Client: The site on my target, a DUF2158 domain-containing protein from Cytophagales, mixes exposed hydrophobic side chains with charges and open backbone. How does a binder cover the greasy parts while satisfying the polar ones?

The target is: MTTETLFREGDEVVVKSARNPIPMIVRQVYLNQPNNSVKYKCSWQLFDGRISNTIYDHADLEFVIPSNQG

The starting minibinder is: MSRRLRRRRRLRRLRRTKRVYRRFRKIIRKVFRRNKGLYRRYKASSSRGTPEDNVRTLFRILKANARNKDVRRAFRRMKRIAREGGVFGDFLNL

In silico complex, binder last:
Amino acid sequence: MTTETLFREGDEVVVKSARNPIPMIVRQVYLNQPNNSVKYKCSWQLFDGRISNTIYDHADLEFVIPSNQG
Amino acid sequence: MSRRLRRRRRLRRLRRTKRVYRRFRKIIRKVFRRNKGLYRRYKASSSRGTPEDNVRTLFRILKANARNKDVRRAFRRMKRIAREGGVFGDFLNL
């Protein structure tokens, strides 16, 4: 079984430590080959409709979905 | 408390937060349409950071403009929505 926990473009995620976890969408996956780190550019919609993006480490995020393997 | 129960509670909170945030956006966009000065202040103050950082900025601006009747009405509605959803109470002093 090669099931992975890596996020993919289009996945809905949140900041794991957030008390009020606001969903974001993964827009880009960055693979850092030298140290095998994975980073994600995630977007969310501001109150005025503009799109904001922030880059997160894999460890900072979790899925928003109810269950894909439940 | 089992691992399964904690995960289900977290998922329910995520769903509630998503729903409440979406409702907040609809309310606030109406306020910004009627109040261009407030919109300009929000736009100038909104930042990169996390989604919660931007929510914090918004609520700071709203509290500073509590004399505006559109702001008062919006804040009252958002407080009701947040209380019902059990999220954002820390930002709204609930």

Consultant: Every structure and effect we discuss is predicted, and none is measured. Each round alters the template, meaning the best design so far. Replaced residues belong to the binder, and the residues they touch belong to the target.

Client: What's the likely effect of methionine in place of Tyr21, threonine in place of Glu52 and histidine in place of Phe88?

Consultant: Tyr21 lies against Ile22, Trp44 and Phe47 and hydrogen-bonds to the Gln45 backbone, while Glu52 and Phe88 both bond to Asn20. A loss in binding is predicted. Met21 keeps only Phe47, Thr52 lets go of Asn20, and His88 adds a bond to Arg19. Thinner packing and lost bonds probably outweigh that addition.

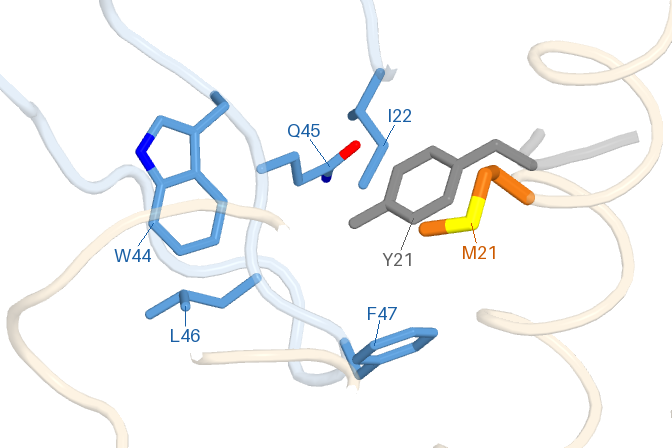
Methionine (orange) in place of Tyr21 (gray), near target Ile22, Trp44 and Phe47 (blue). These views use one predicted model apiece and draw its polar contacts as dashes; a bond that most other predictions lack is treated as absent in the text.

Client: With glutamate in place of Lys43 and tryptophan in place of Pro51, is binding better or worse?

Consultant: Lys43 grazes Asp48 and Arg50; Pro51 nestles against Ile22, Met24 and Trp44. Worse, by prediction. Trp51 trades Met24 for Asn20 and Pro21, and its bulk may disturb neighbouring binder Glu52, which loses its bond to the Asn20 backbone.

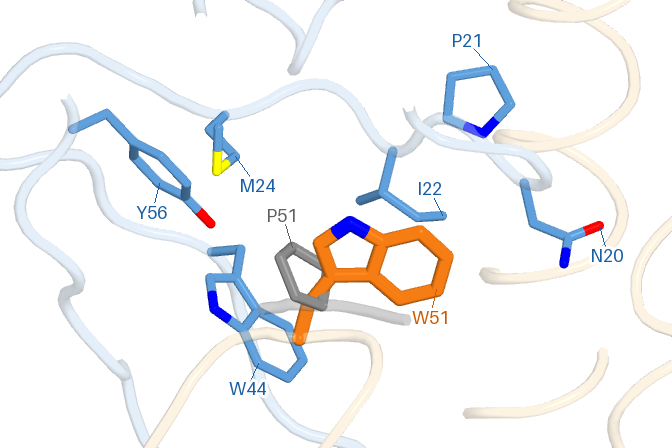
Tryptophan in place of Pro51, near target Ile22, Met24 and Trp44.

Client: Do aspartate in place of Thr17, leucine in place of Arg25 and tryptophan in place of Leu58 tend to improve or spoil binding?

Consultant: Thr17 rests on Asn20, Pro21 and Ile22, Arg25 bonds to Gln45, and both Arg25 and Leu58 touch Phe47. They are expected to spoil it. Leu25 and Trp58 still meet Phe47, but Asp17 only brushes Pro21. A charge may suit that largely nonpolar spot poorly.

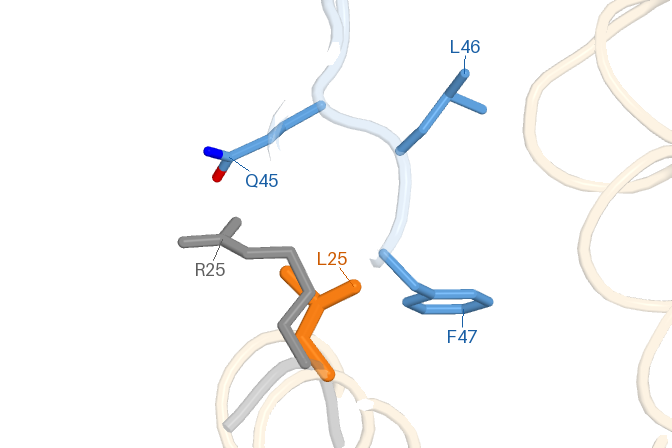
Leucine in place of Arg25, near target Gln45 and Phe47.

Client: What should I expect from asparagine in place of Arg10, tryptophan in place of Arg15 and leucine in place of Lys43?

Consultant: Arg10 forms a salt bridge with Glu62 and bonds to the backbone of Lys16 and Ala18; the others make little or no contact. Likely a loss in binding. Asn10 has no lasting contact, presumably being too short, and the other replacements add none.

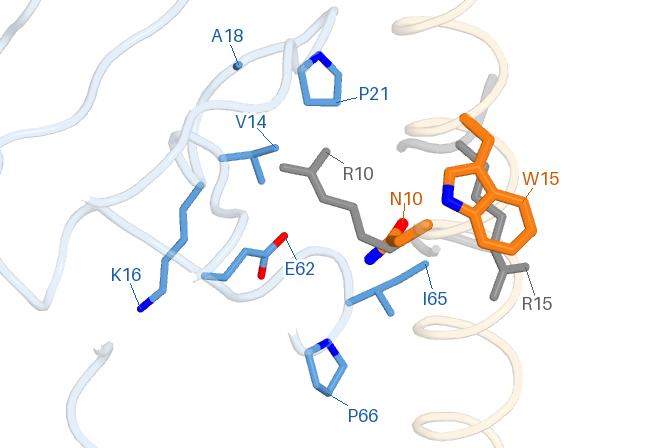
Asparagine in place of Arg10 and tryptophan in place of Arg15, with target Lys16, Ala18 and Glu62.

Client: How does asparagine in place of Arg10, with histidine in place of Phe88, compare with the template?

Consultant: Arg10 holds Glu62 and the loop backbone, and Phe88 covers Asn20 and Ile22. Predicted binding is worse. Asn10 again disengages and His88 only skims Asn20, so either could be responsible.

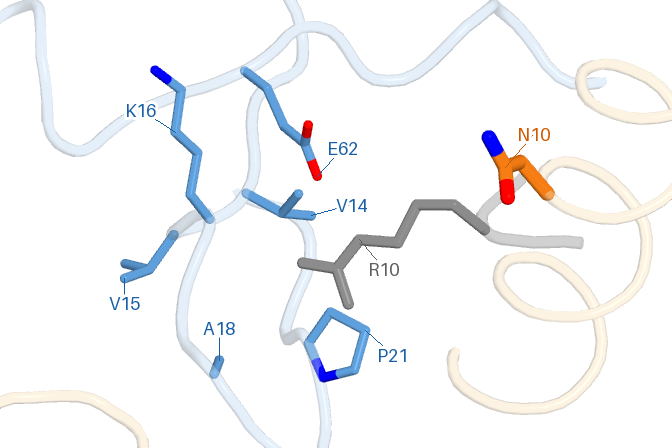
Asparagine in place of Arg10, near target Lys16, Ala18 and Glu62.

Client: Would glutamine in place of Arg25, arginine in place of Lys30 and leucine in place of Lys43 help or hurt?

Consultant: Arg25 meets Gln45 and Phe47, Lys30 has no stable partner, and Lys43 is marginal. In the predictions they seem to do neither, so the template stays. Gln25 keeps Phe47 and bonds to the Leu46 backbone instead of Gln45, perhaps an even trade.

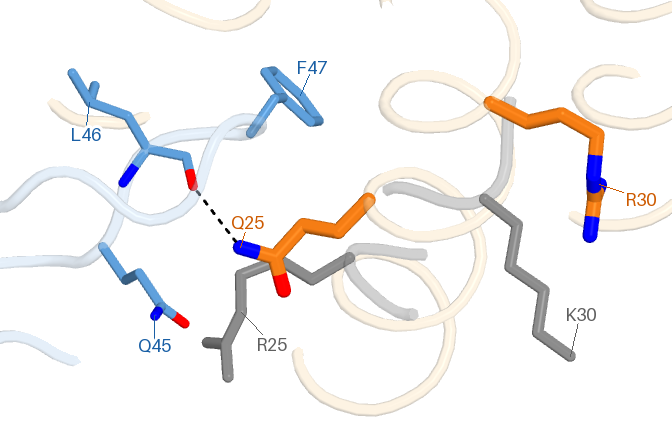
Glutamine in place of Arg25 and arginine in place of Lys30, with target Gln45, Leu46 and Phe47.

Client: What's the likely effect of asparagine in place of Arg15, leucine in place of Tyr42 and proline in place of Lys43?

Consultant: Only Tyr42 is well engaged, lying against Phe47 and Asp48 and bonding to the Phe47 backbone. A large loss is predicted. No reliable bound arrangement emerges, so contacts cannot explain it. Leucine lacks the hydroxyl, and proline may disrupt the second helix.

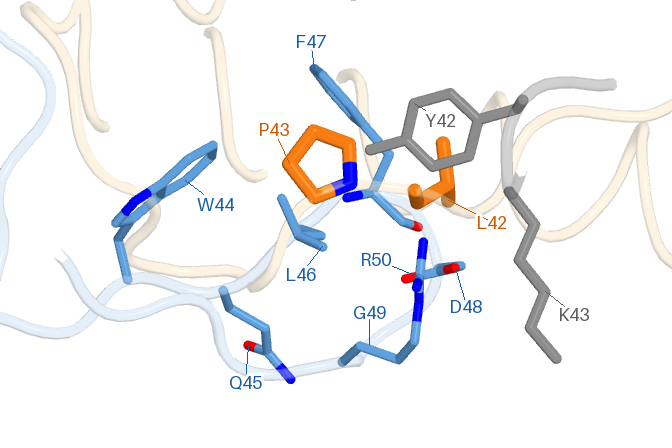
Leucine in place of Tyr42 and proline in place of Lys43, overlaid on the template's pose near target Phe47 and Asp48.

Client: Is binding better or worse with tryptophan in place of Leu14 and phenylalanine in place of both Arg25 and Arg29?

Consultant: Leu14 sits among Val14, Pro21 and Val64, Arg25 bonds to Gln45, and Arg29 grazes Phe47. It is computed to be far worse. Trp14 loses Pro21, and Phe25 spreads across Gln45, Leu46, Phe47 and Gly49 without a hydrogen bond. The rings may be too bulky for the first helix to seat well.

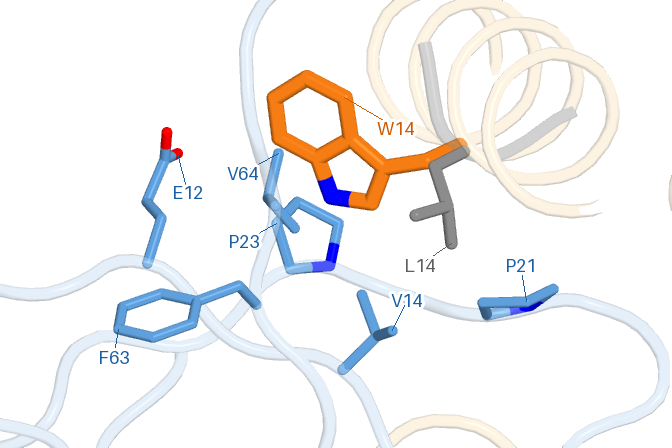
Tryptophan in place of Leu14, near target Val14, Pro21 and Val64.

Client: Do isoleucine in place of Arg25 and aspartate in place of Asn54 improve or spoil binding?

Consultant: Arg25 touches Gln45 and Phe47; Asn54 touches Trp44 and Leu46. They are predicted to improve it, and both enter the template. Ile25 preserves the packing without the bond, while Asp54 keeps only Leu46. The backbone of a binder loop gains bonds to Thr54 and Tyr56, which may help, but neither replacement can be credited alone.

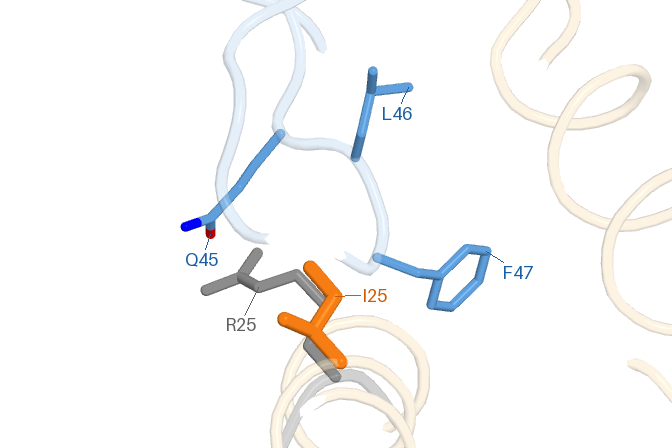
Isoleucine in place of Arg25, near target Gln45 and Phe47.

Client: What follows from isoleucine in place of Lys43 and asparagine in place of Asp90?

Consultant: In this template Lys43 leans on Arg50, and Asp90 pairs with Arg19 and bonds to Asn20. Likely a loss in binding. Ile43 makes only glancing contact, and Asn90 keeps the Asn20 bond without the salt bridge, so the missing charge may matter.

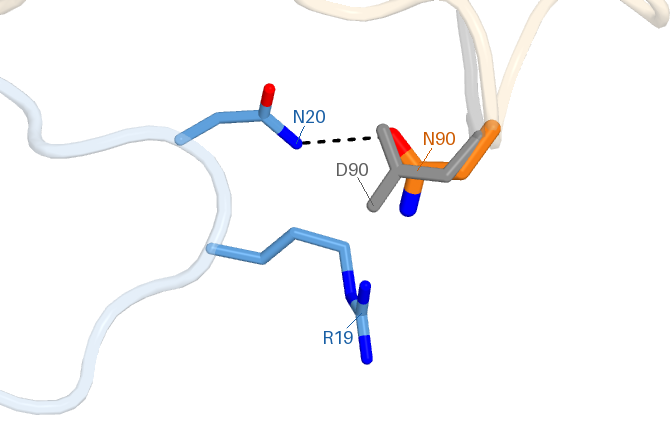
Asparagine in place of Asp90, near target Arg19 and Asn20.

Client: How does a round with isoleucine in place of Thr17, lysine in place of Tyr21 and methionine in place of Phe24 compare?

Consultant: Thr17 covers Asn20 through Ile22, Tyr21 spans Ile22, Gln45 and Phe47, and Phe24 brushes Phe47. Predicted binding is far worse, with no trustworthy pose to inspect. Burying lysine's charge between hydrophobic side chains is one plausible cause.

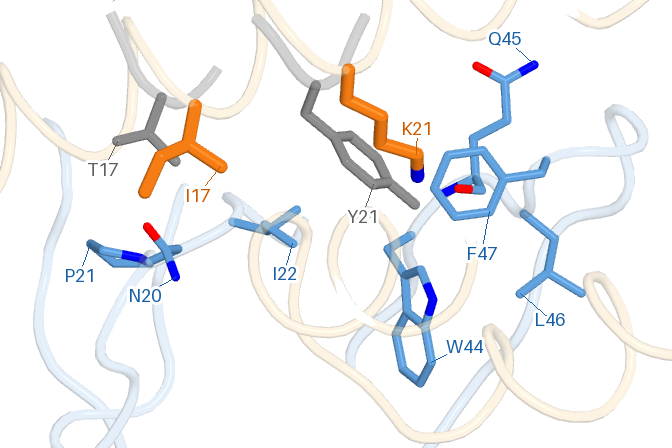
Lysine in place of Tyr21 and isoleucine in place of Thr17, overlaid on the template's pose near target Ile22 and Phe47.

Client: Would leucine in place of Lys18, serine in place of Thr50 and glutamine in place of Glu52 help or hurt?

Consultant: Lys18 pairs with Glu12 and touches Pro23, Thr50 meets Val15 and Tyr56, and Glu52 bonds to Arg19 and Asn20. They are expected to hurt. Leu18 keeps only Pro23, Ser50 hardly reaches the target, and Gln52 bonds only to the Asn20 backbone. These losses probably add up.

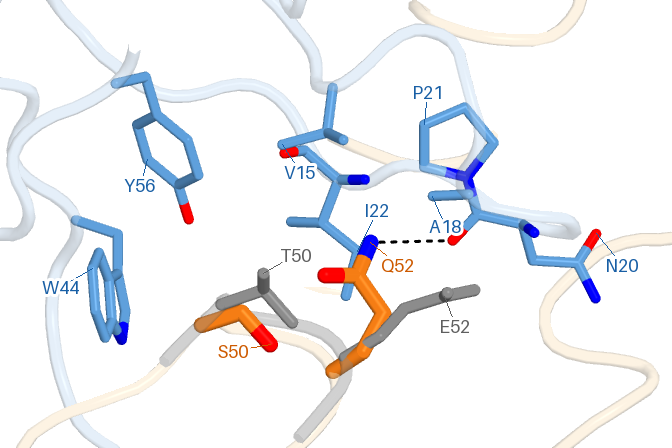
Glutamine in place of Glu52 and serine in place of Thr50, near target Val15, Asn20 and Tyr56.

Client: What's the likely effect of isoleucine in place of Leu14 and glutamine in place of both Ile25 and Arg29?

Consultant: Leu14 now touches Pro21 and Val64, Ile25 meets Gln45 and Phe47, and Arg29 rests on Asp48. A gain is predicted, and all three join the template. Ile14 adds Val14, Gln25 bonds to the backbone of Gln45 and Leu46, and Gln29 to that of Phe47. Binder Arg10 also gains backbone bonds. Satisfying the target's exposed backbone probably contributes.

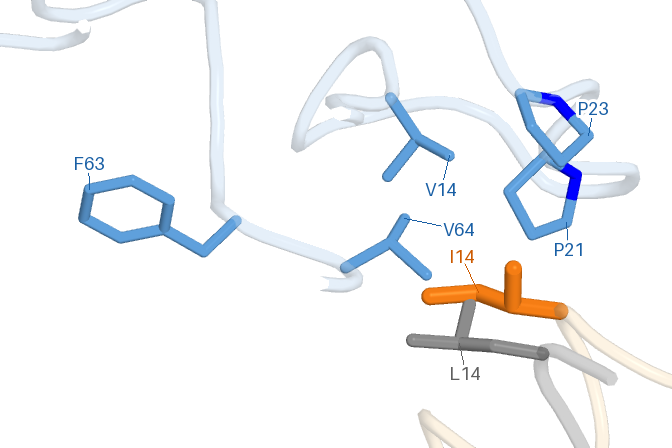
Isoleucine in place of Leu14, near target Val14, Pro21 and Val64.

Client: Is binding better or worse with leucine in place of Tyr21 and tyrosine in place of Leu58?

Consultant: Both old residues touch Phe47, and Tyr21 also reaches Ile22 and bonds to the Gln45 backbone. Worse, as modelled. Leu21 adds Trp44 and Tyr58 adds Leu46, but binder positions 21 and 25 both lose their bonds to Gln45. Extra packing apparently fails to compensate.

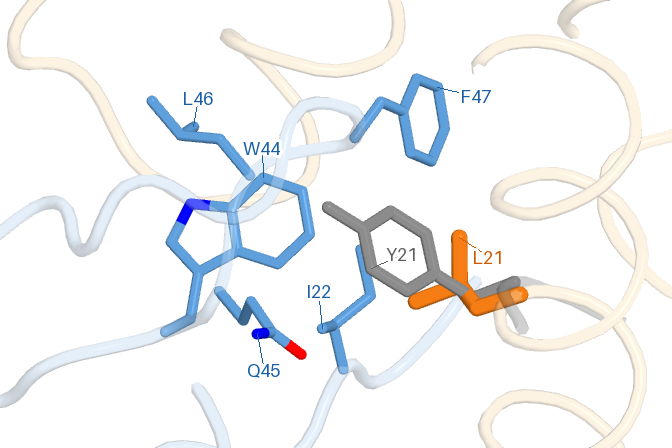
Leucine in place of Tyr21, near target Trp44, Gln45 and Phe47.

Client: Do serine in place of Thr17, phenylalanine in place of Tyr21 and tyrosine in place of Phe91 improve or spoil binding?

Consultant: Thr17 covers Asn20 through Ile22, Tyr21 bonds to Gln45, and Phe91 skims Asn20. They are predicted to spoil it. Ser17 keeps only Pro21, Phe21 retains its packing without the bond, and Tyr91 stays peripheral. The missing tyrosine hydroxyl and threonine methyl are both suspects.

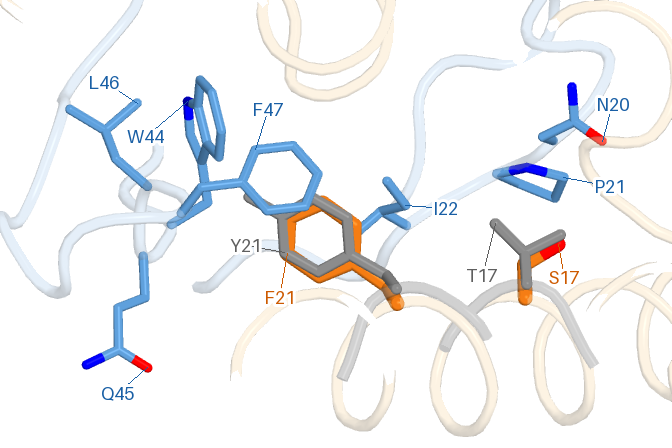
Phenylalanine in place of Tyr21 and serine in place of Thr17, near target Pro21, Ile22 and Gln45.

Client: What should I expect from tyrosine in place of Arg10 and valine in place of Thr50?

Consultant: Arg10 pairs with Glu62 and bonds to the backbone of Val15, Lys16 and Ala18; Thr50 touches Val15. Likely a loss in binding. Tyr10 merely rests on Val14, and Val50 shifts to Tyr56. A neutral ring presumably cannot reproduce arginine's polar network.

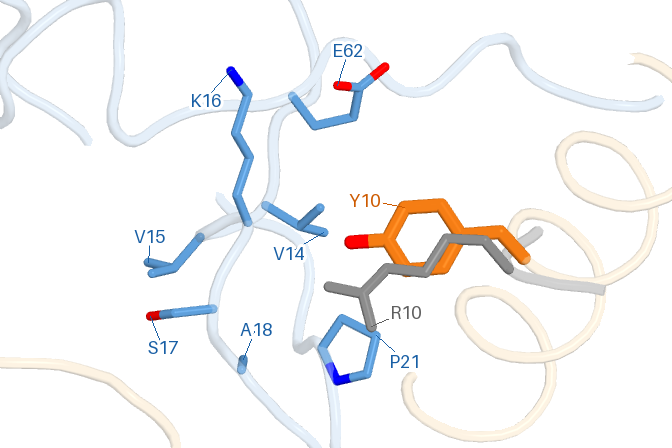
Tyrosine in place of Arg10, near target Val14, Lys16 and Glu62.

Client: How does a round with tryptophan in place of both Arg13 and Phe88, and histidine in place of Tyr21, compare?

Consultant: Arg13 and Tyr21 bond to the backbone of Arg19 and Gln45 respectively, and Phe88 covers Asn20 and Ile22. Computed binding is far worse. Trp88 preserves the old contacts, but Trp13 and His21 pack without their bonds, and binder Arg10 loses part of its network. Those polar losses may be the cause.

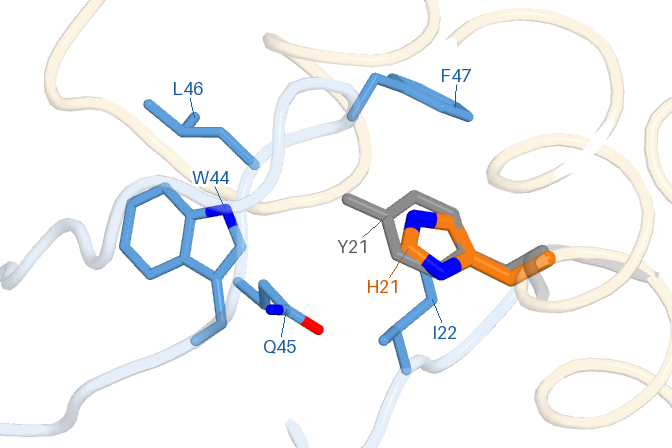
Histidine in place of Tyr21, near target Ile22, Gln45 and Phe47.

Client: Would leucine in place of Arg10, aspartate in place of Glu52 and isoleucine in place of Val87 help or hurt?

Consultant: Arg10 holds Glu62 and nearby backbone, Glu52 bonds to Asn20, and Val87 grazes it. They are expected to hurt. Leu10 touches Val14, Pro21 and Glu62 without polar bonds, and Asp52 seems too short to hold Asn20. Ile87 settles against Asn20, apparently without making up the difference.

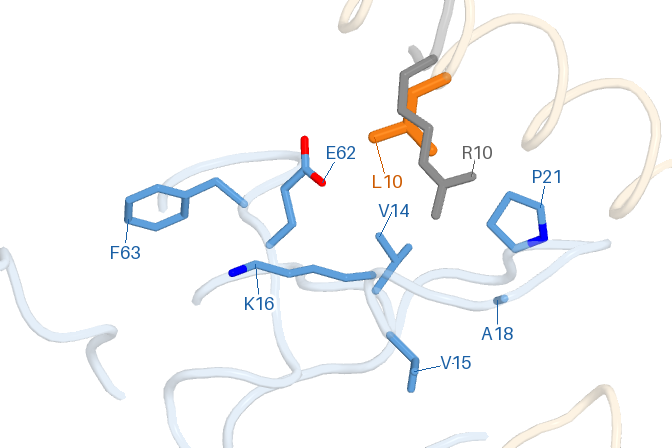
Leucine in place of Arg10, near target Val14, Pro21 and Glu62.

Client: What's the likely effect of leucine in place of Ile14 and arginine in place of Gln25?

Consultant: Ile14 sits among Val14, Pro21 and Val64, and Gln25 bonds to the backbone of Gln45 and Leu46. A large loss is predicted. Leu14 touches the same residues, and Arg25 bonds to Gln45 but gives up the backbone bonds, as does binder Arg10. Side-chain shape may influence how the helix sits, though the two replacements cannot be separated.

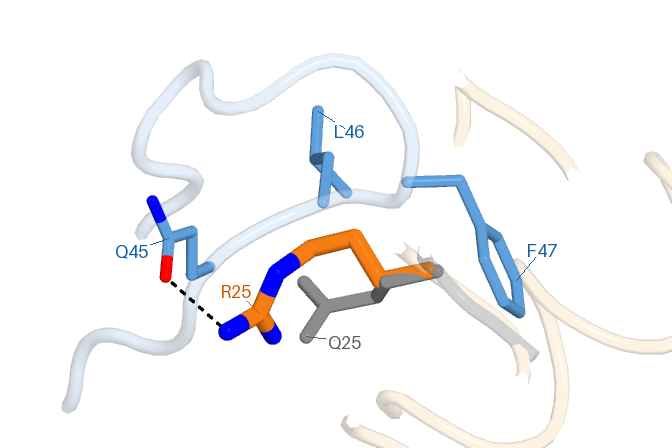
Arginine in place of Gln25, near target Gln45, Leu46 and Phe47.

Client: Which design comes out best overall?

Consultant: The one carrying Ile14, Gln25, Gln29 and Asp54. It is predicted to bind far better than the start, with a confidently modelled interface.

Its sequence is: MSRRLRRRRRLRRIRRTKRVYRRFQKIIQKVFRRNKGLYRRYKASSSRGTPEDDVRTLFRILKANARNKDVRRAFRRMKRIAREGGVFGDFLNL

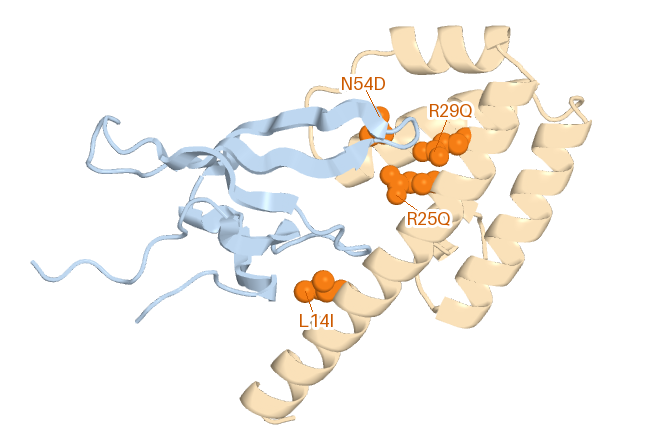
The final complex, with the target pale blue, the binder pale orange and the side chains that differ from the start as orange spheres.

Client: So what does this target want from a binder?

Consultant: The predictions favor hydrogen bonds to exposed target backbone, set around snug hydrophobic packing. On the binder's first helix, that means arginine at 10 for Glu62 and the nearby loop, arginine at 13 for the Arg19 backbone, and lysine at 18 for Glu12. Position 21 suits tyrosine, which offers both ring and hydroxyl. Compact, branched Ile14 and Thr17 fit around target Pro21, while glutamines at 25 and 29, in company with Ile14, suit the backbone from Gln45 to Phe47.

Elsewhere on the binder, Ile28, Tyr42, Val55 and Leu58 surround target Phe47, small Pro51 fits against Ile22, Met24 and Trp44, and Glu52, Phe88 and Asp90 hold Asn20.

The predictions disfavor bulky rings at binder positions 14 and 51, charges at 17 and 21, proline within the second helix, and giving up the polar bonds at 10, 21 and 52. Because the replacements come in groups, each of these preferences remains an inference.